Biochemist: The surface this minibinder covers is a strand and a neighbouring helical stretch of a DUF3461 domain-containing protein from Pseudomonadota.

The target sequence is: MSALQSLGVKSLGNIDHYTVRSERDFDVLKIYHRREKGDLFQKSEKFKFHRSIKPQKDFSSDDYRQVSEVSPMLVKVMDELDTITQKDFVERNAKETILSDLRHLEKVVANKVAEIEQQLEKL

The 87-residue starting binder is: MSLEALALLRRFLVRHGVREYEVRAEDGVVTIRYRLRRPDPGLARALGAEVDDRGDPVLRFDPDNAEHRRRFTPAALERAFARYRAR

Backbone model:
């Protein structure tokens, strides 16, 4: 069972990208899903991860200072997200590129047809 | 960019106080945008970051760019981190 499944992420195949925002005592992971046909808004899921606080000796004052560390679970989740999103990005971008090339070709053909039609009319 | 290199970079940025971190890909180019709680132009220079429309440092990895391939290996990132720490 993956860490993403353990969090209860709804659809692993529909993840667009993710962001992490750091708050003082925790990190907020937002997972954005690709907008589906007919949706007005991009759906997202939000997860909080508390940081581990560790005392660390301060050389300058005999006191300990508190040092916060990112949750190990968040690290594992981000590793999985990087794998998924990198693969999906390559696949999605190839599809978009092919469609853009097709639309460009359509324009070139239409322009050439219009030129030929204009030439014929001058005869 | 290997998943190992991406994980090293992410771990470094998050440990150093990233306020926001985002990964996207477009046309095979991976874009990593980040914002630190305290702006650090020295780190941005050490990583070779550009600046986006919002003023945030942006790292770009294009697998067809030889300089990007050299810069974003795990070894190269570790050297960049070491140089940044030594200043």
């Amino acid at each position: 069972m993956s860490a993403l499944q353990s969090l209860g992420v709804k659809s692993l195949g529909n993840i667009d990208h993710y962001t992490v925002r750091s708050e003082r005592d925790f990190d907020v992971l937002k997972i954005y899903h690709r907008r589906e046909k007919g949706d007005l808004f991009q759906k997202s899921e939000k997860f909080k991860f508390h940081r581990s606080i560790k005392p660390q000796k301060d050389f300058s004052s005999d006191d300990y200072r508190q040092v916060s560390e990112v949750s190990p679970m968040l690290v594992k989740v981000m590793d999985e997200l990087d794998t998924i999103t990198q693969k999906d990005f390559v696949e999605r971008n190839a599809k978009e590129t092919i469609l853009s090339d097709l639309r460009h070709l359509e324009k070139v053909v239409a322009n050439k047809v219009a030129e030929i039609e204009q030439q014929l009319e001058k005869l | 960019m290997s998943l190992e290199a991406l994980a090293l970079l992410r771990r470094f940025l998050v440990r150093h106080g990233v306020r926001e971190y985002e990964v996207r890909a477009e046309d095979g180019v991976v874009t990593i945008r980040y914002r630190l709680r305290r702006p650090d132009p020295g780190l941005a220079r050490a990583l070779g970051a550009e600046v986006d429309d919002r003023g945030d440092p942006v790292l770009r990895f294009d697998p067809d760019n030889a300089e990007h391939r050299r810069r974003f290996t795990p070894a190269a990132l570790e050297r960049a981190f070491a140089r940044y720490r030594a200043r």

How are its mutants judged?

Structural biologist: Each is compared with the reference, the best design so far. All structures and outcomes are computed predictions, and none is confirmed by experiment.

Biochemist: Which way does affinity move with p.Leu3Tyr + p.Glu22Ile?

Structural biologist: Downward, in the prediction. Leu3, on the binder's first helix, rests against target Asp82 and Thr83, while Glu22, on its first strand, lies against target His17 and Thr19. The mutant cannot be placed reliably, and neither substitution can be singled out.

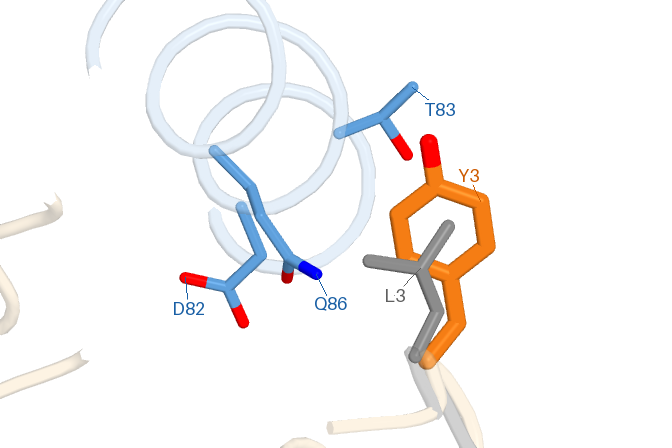
p.Leu3Tyr is overlaid on the reference pose, with the old side chain gray, the new one orange, and target Asp82, Thr83 and Gln86 blue. Each close-up shows one of several predicted models, with close polar atoms joined by dashes; the text counts only contacts that most of the models share.

Biochemist: Should p.Ala7Ile + p.Arg24Ile go into affinity maturation?

Structural biologist: No; the pair is predicted to undermine binding. Binder Ala7 only grazes target Asp79, but binder Arg24 lies against target His17 and hydrogen-bonds to it. An isoleucine side chain cannot make that bond, which may matter, though the mutant's pose is uncertain.

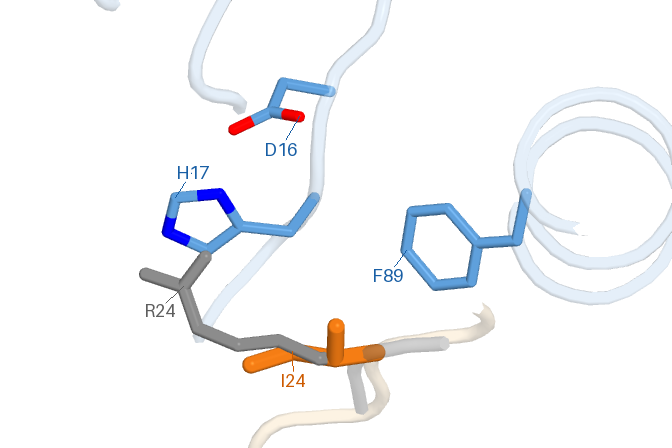
p.Arg24Ile is overlaid on the reference pose beside target Asp16, His17 and Phe89.

Biochemist: Would p.Val18Ala make the binder better?

Structural biologist: Probably not; it looks unchanged. This loop residue goes from a backbone hydrogen bond with target Ser22 to a faint contact, suggesting that the bond is dispensable.

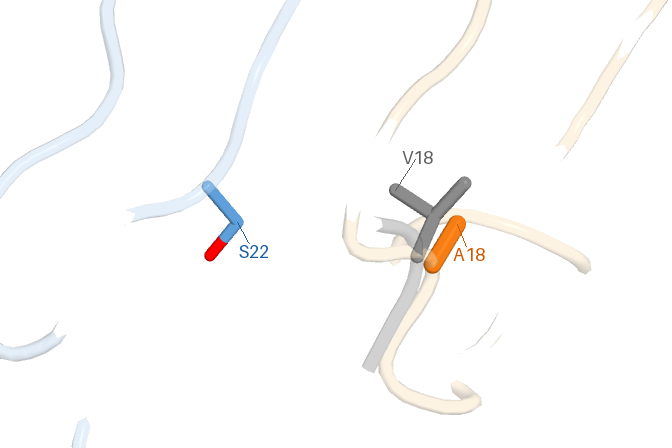
p.Val18Ala is shown with target Ser22.

Biochemist: Where does affinity go with p.Val30Leu + p.Pro57Phe?

Structural biologist: Upward, as modelled, making this the reference. On the binder's second strand, Val30 has no lasting target contact, whereas the longer leucine reaches target Phe89, a suitable hydrophobic partner. Binder Val23 also gains contact with target Thr85, and binder Ala25 a backbone hydrogen bond to target Arg92. Neither residue at position 57 steadily engages the target.

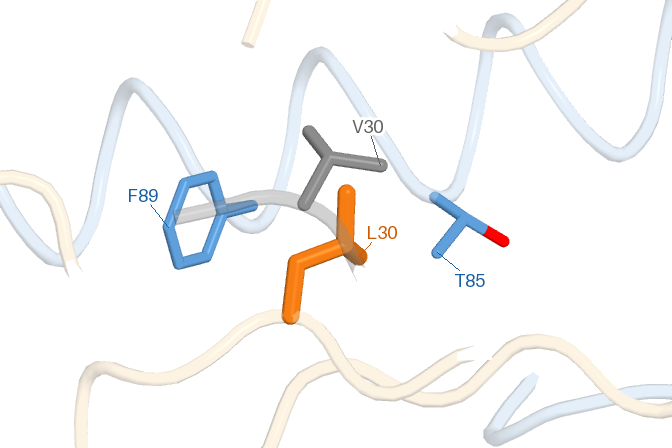
p.Val30Leu is shown with target Thr85 and Phe89.

Biochemist: Does p.Arg10Val + p.Glu20Arg belong in the maturation round?

Structural biologist: No; predicted binding is far worse, with no dependable pose. Binder Arg10 lies against target Met78 and forms salt bridges with Asp79 and Asp82, which valine cannot do. Binder position 20 also turns positive near target Arg21. Either change could contribute.

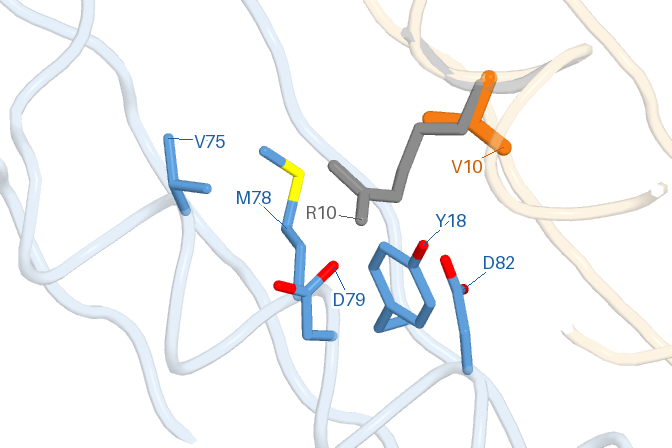
p.Arg10Val is overlaid on the reference pose beside target Tyr18, Val75, Met78, Asp79 and Asp82.

Biochemist: Would p.Phe57Pro improve the binder?

Structural biologist: Probably, yes. Position 57 still has no stable target contact, so the effect may be indirect, perhaps through proline's restricted backbone. Binder Tyr21 gains contact with target Met78, while binder Val18 loses its bond to target Ser22. This becomes the reference, and since only p.Val30Leu separates it from the start, that leucine helps on its own.

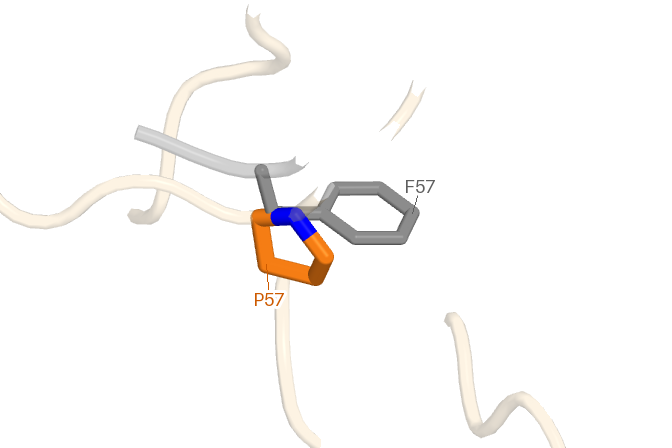
p.Phe57Pro is shown with no target residue near enough to draw.

Biochemist: Which direction does affinity take with p.Tyr21Glu + p.Gly28Asn?

Structural biologist: Sharply downward, by prediction. Binder Tyr21 pairs its backbone with target Val20 and sets its ring against target Tyr18 and Met78, where a charged glutamate would probably suit poorly. Binder Gly28, in a loop, skims target Phe89, Asn93 and Glu96. With both changed and no trustworthy pose, the cause stays open.

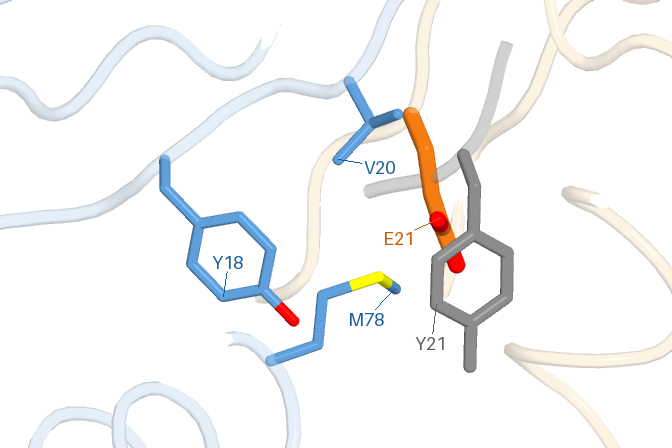
p.Tyr21Glu is shown with target Tyr18, Val20 and Met78.

Biochemist: Should p.Leu3Ser go into maturation?

Structural biologist: No; it is expected to weaken binding. Leucine covers target Asp82 and Thr83, while the small, polar serine merely brushes Thr83 and Gln86. Lost packing is a possible reason, at least in this reference.

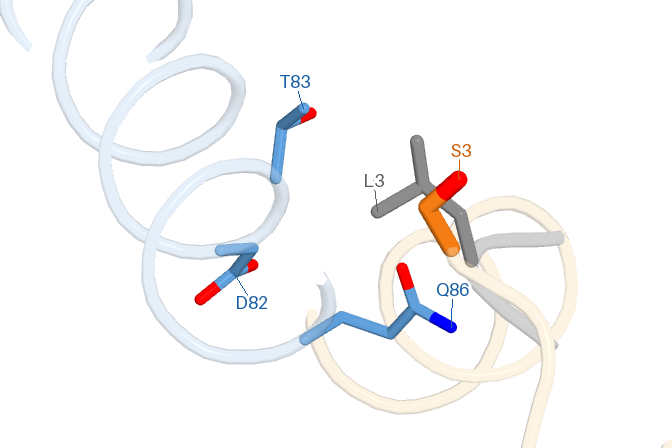
p.Leu3Ser is shown with target Asp82, Thr83 and Gln86.

Biochemist: Would p.Ser2Gln make a better binder?

Structural biologist: Probably not; it looks worse. Both residues just graze target Gln86, so local contacts do not explain it. Farther away, backbone pairing with target Ser22 shifts from binder Arg19 to Val18, and binder Tyr21 leaves target Met78.

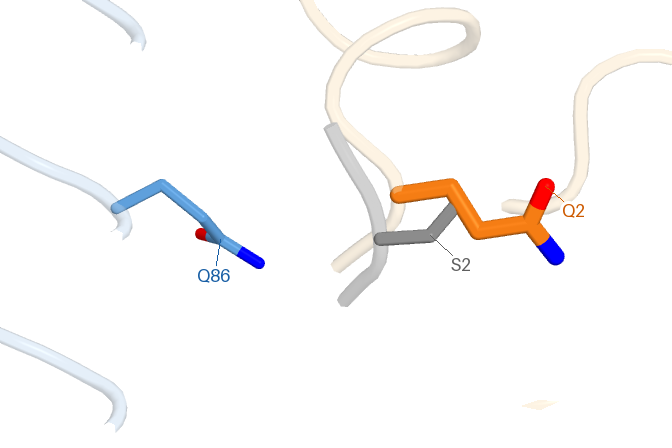
p.Ser2Gln is shown with target Gln86.

Biochemist: How does affinity move with p.Glu20Asp + p.Arg37Asn?

Structural biologist: Downward, as computed. The shorter aspartate loses Glu20's salt bridge with target Arg21. In a binder loop, Arg37 hydrogen-bonds to target Ser22 and the Glu23 backbone, whereas asparagine reaches only the Ser22 backbone. Binder Arg19 also loses its pairing with Ser22. Reduced reach at either site may be responsible.

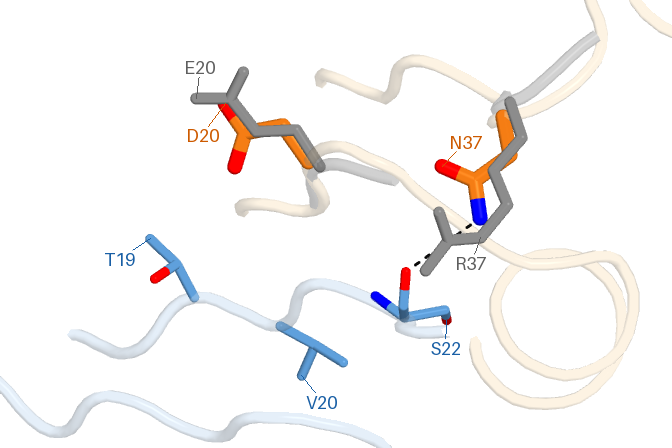
p.Glu20Asp + p.Arg37Asn is shown with target Thr19, Val20 and Ser22, the old binder overlaid on the new pose.

Biochemist: Is p.Pro63Phe one for the maturation round?

Structural biologist: No; it is predicted to undermine binding badly. Proline touches target Phe89, and phenylalanine adds Asn93 and Glu96. However, binder Met1, Tyr21 and Glu22 lose contacts with target Gln86, Met78 and His17, respectively. The bulky ring may unseat the binder, or its loop may need proline's rigidity.

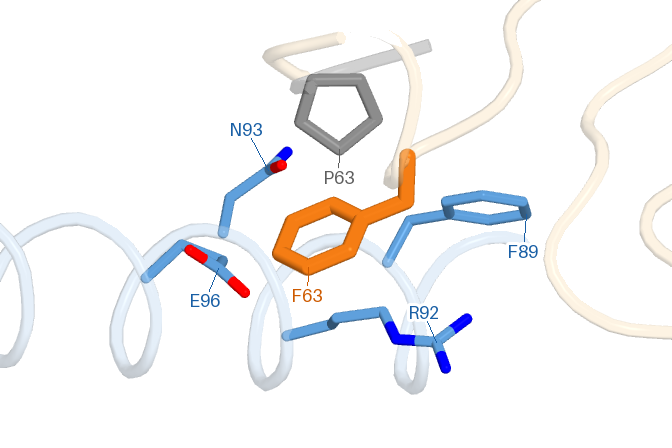
p.Pro63Phe is shown with target Phe89, Arg92, Asn93 and Glu96.

Biochemist: Would p.Val14Phe make the binder better?

Structural biologist: Probably, yes, and it becomes the reference. From the binder's first helix, valine scarcely reaches target Val70. Phenylalanine settles against target Val20, Val70 and Met78, apparently filling a hydrophobic patch between strand and helix. Binder Val23 also gains backbone pairing with target Tyr18, although binder Tyr21 loses target Met78 and binder Arg37 loses a bond to target Ser22.

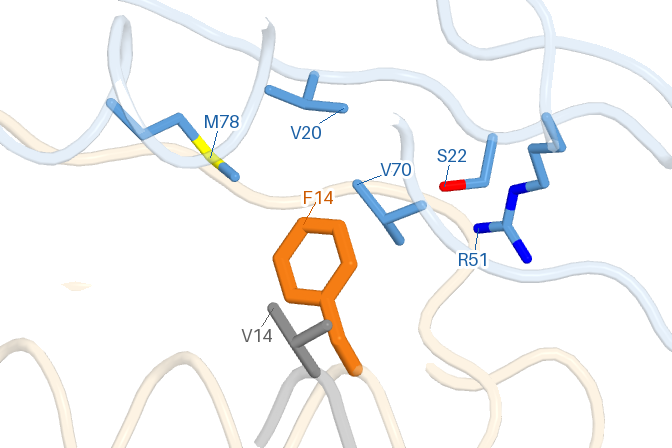
p.Val14Phe is shown with target Val20, Ser22, Arg51, Val70 and Met78.

Biochemist: Which way does affinity go with p.Leu6Asn + p.Glu20Leu?

Structural biologist: Nowhere; predicted affinity stays about level. Asparagine gives up Leu6's packing against target Asp82, while Leu20 leans on target Arg21, which glutamate only skims in this reference. The effects may cancel, or both may be small.

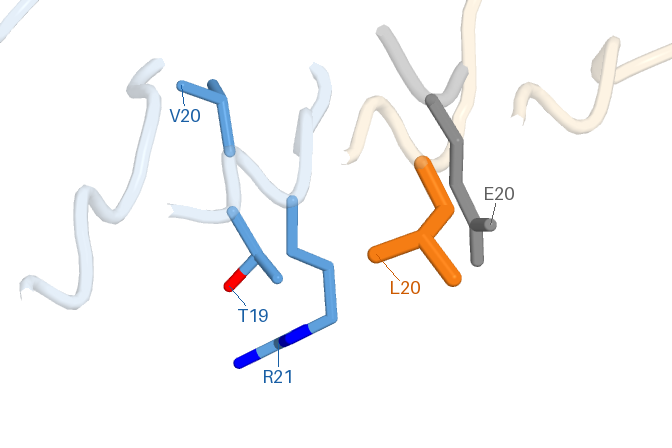
p.Glu20Leu is shown with target Thr19, Val20 and Arg21.

Biochemist: Should p.Leu30Phe go into maturation?

Structural biologist: It is optional; modelled binding seems unaffected. The ring keeps target Phe89 and adds Thr85, but leucine apparently supplies enough hydrophobic reach already, and it stays in the reference.

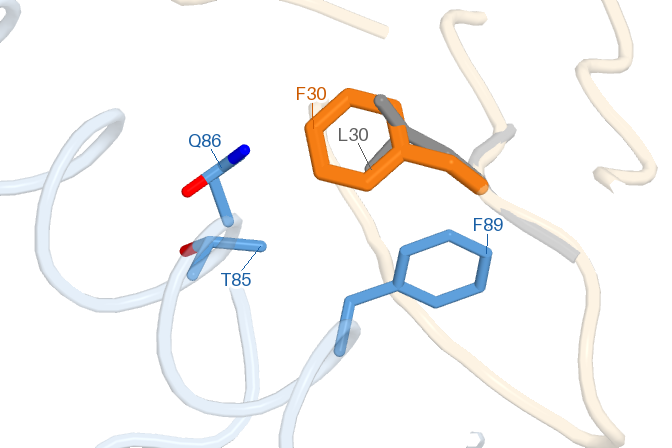
p.Leu30Phe is shown with target Thr85, Gln86 and Phe89.

Biochemist: Would p.Phe14Trp + p.Arg24Leu improve the binder?

Structural biologist: Probably not; it looks worse. Tryptophan covers target Val20, Val70 and Met78, as phenylalanine does. Leucine still touches target His17 but loses arginine's hydrogen bond to it and the salt bridge with target Asp16. Those losses are a plausible cause, though tryptophan's bulk cannot be excluded.

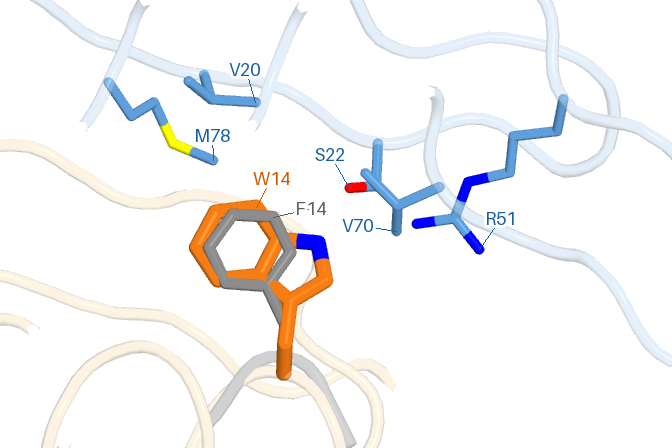
p.Phe14Trp is shown with target Val20, Ser22, Arg51, Val70 and Met78.

Biochemist: Where does affinity move with p.Leu3Ala + p.Arg15Gln?

Structural biologist: It is predicted to stay roughly put, so the reference stands. Alanine gives up Leu3's contacts with target Asp82, Thr83 and Gln86, while binder Leu30 picks up Gln86. Position 15 has no lasting target contact either way. Leu3's packing thus seems dispensable here, and the earlier serine result may reflect polarity or the different background.

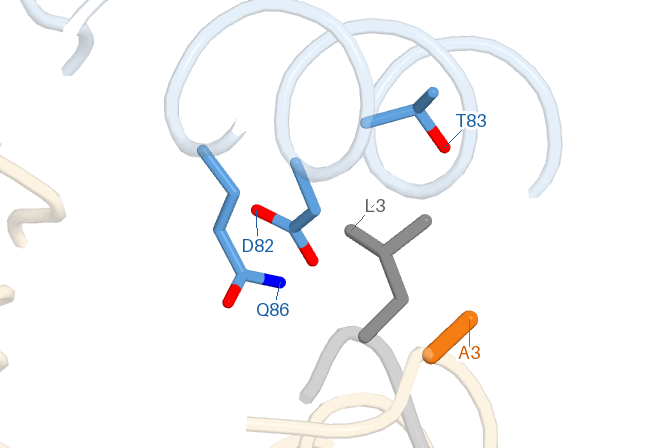
p.Leu3Ala is shown with target Asp82, Thr83 and Gln86.

Biochemist: Which design comes out best overall?

Structural biologist: The one carrying p.Val14Phe + p.Val30Leu, which ranks far above the start and has a confidently predicted interface.

Its sequence is: MSLEALALLRRFLFRHGVREYEVRAEDGVLTIRYRLRRPDPGLARALGAEVDDRGDPVLRFDPDNAEHRRRFTPAALERAFARYRAR

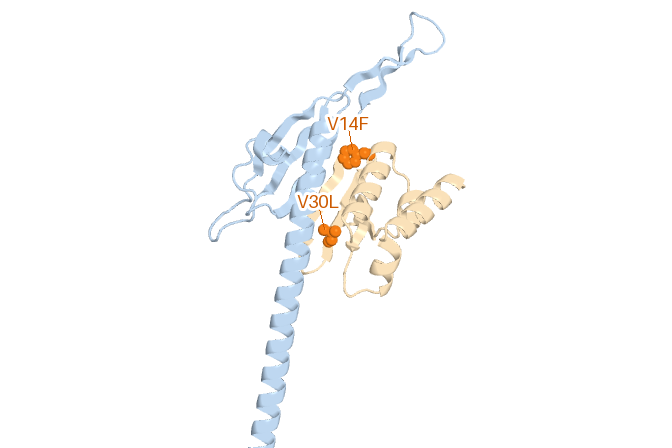
The final complex shows the target in pale blue and the binder in pale orange, with side chains that differ from the start as orange spheres.

Biochemist: What does this target want from a binder?

Structural biologist: The predictions favor a strand whose backbone, at binder positions 19, 21 and 23, pairs with target Ser22, Val20 and Tyr18. Around it, they favor hydrophobic side chains with enough reach: phenylalanine at 14 for target Val20, Val70 and Met78, and leucine or phenylalanine at 30 for target Phe89.

They also favor keeping binder Arg10 against target Asp79 and Asp82, binder Arg24 against target Asp16 and His17, and binder Tyr21 against target Tyr18, though that evidence comes from paired substitutions. They disfavor replacing the binder's prolines at 57 and 63 with phenylalanine, or placing glutamine at 2 or serine at 3. Extra contact at one site seems worthwhile only when the rest of the interface stays largely seated.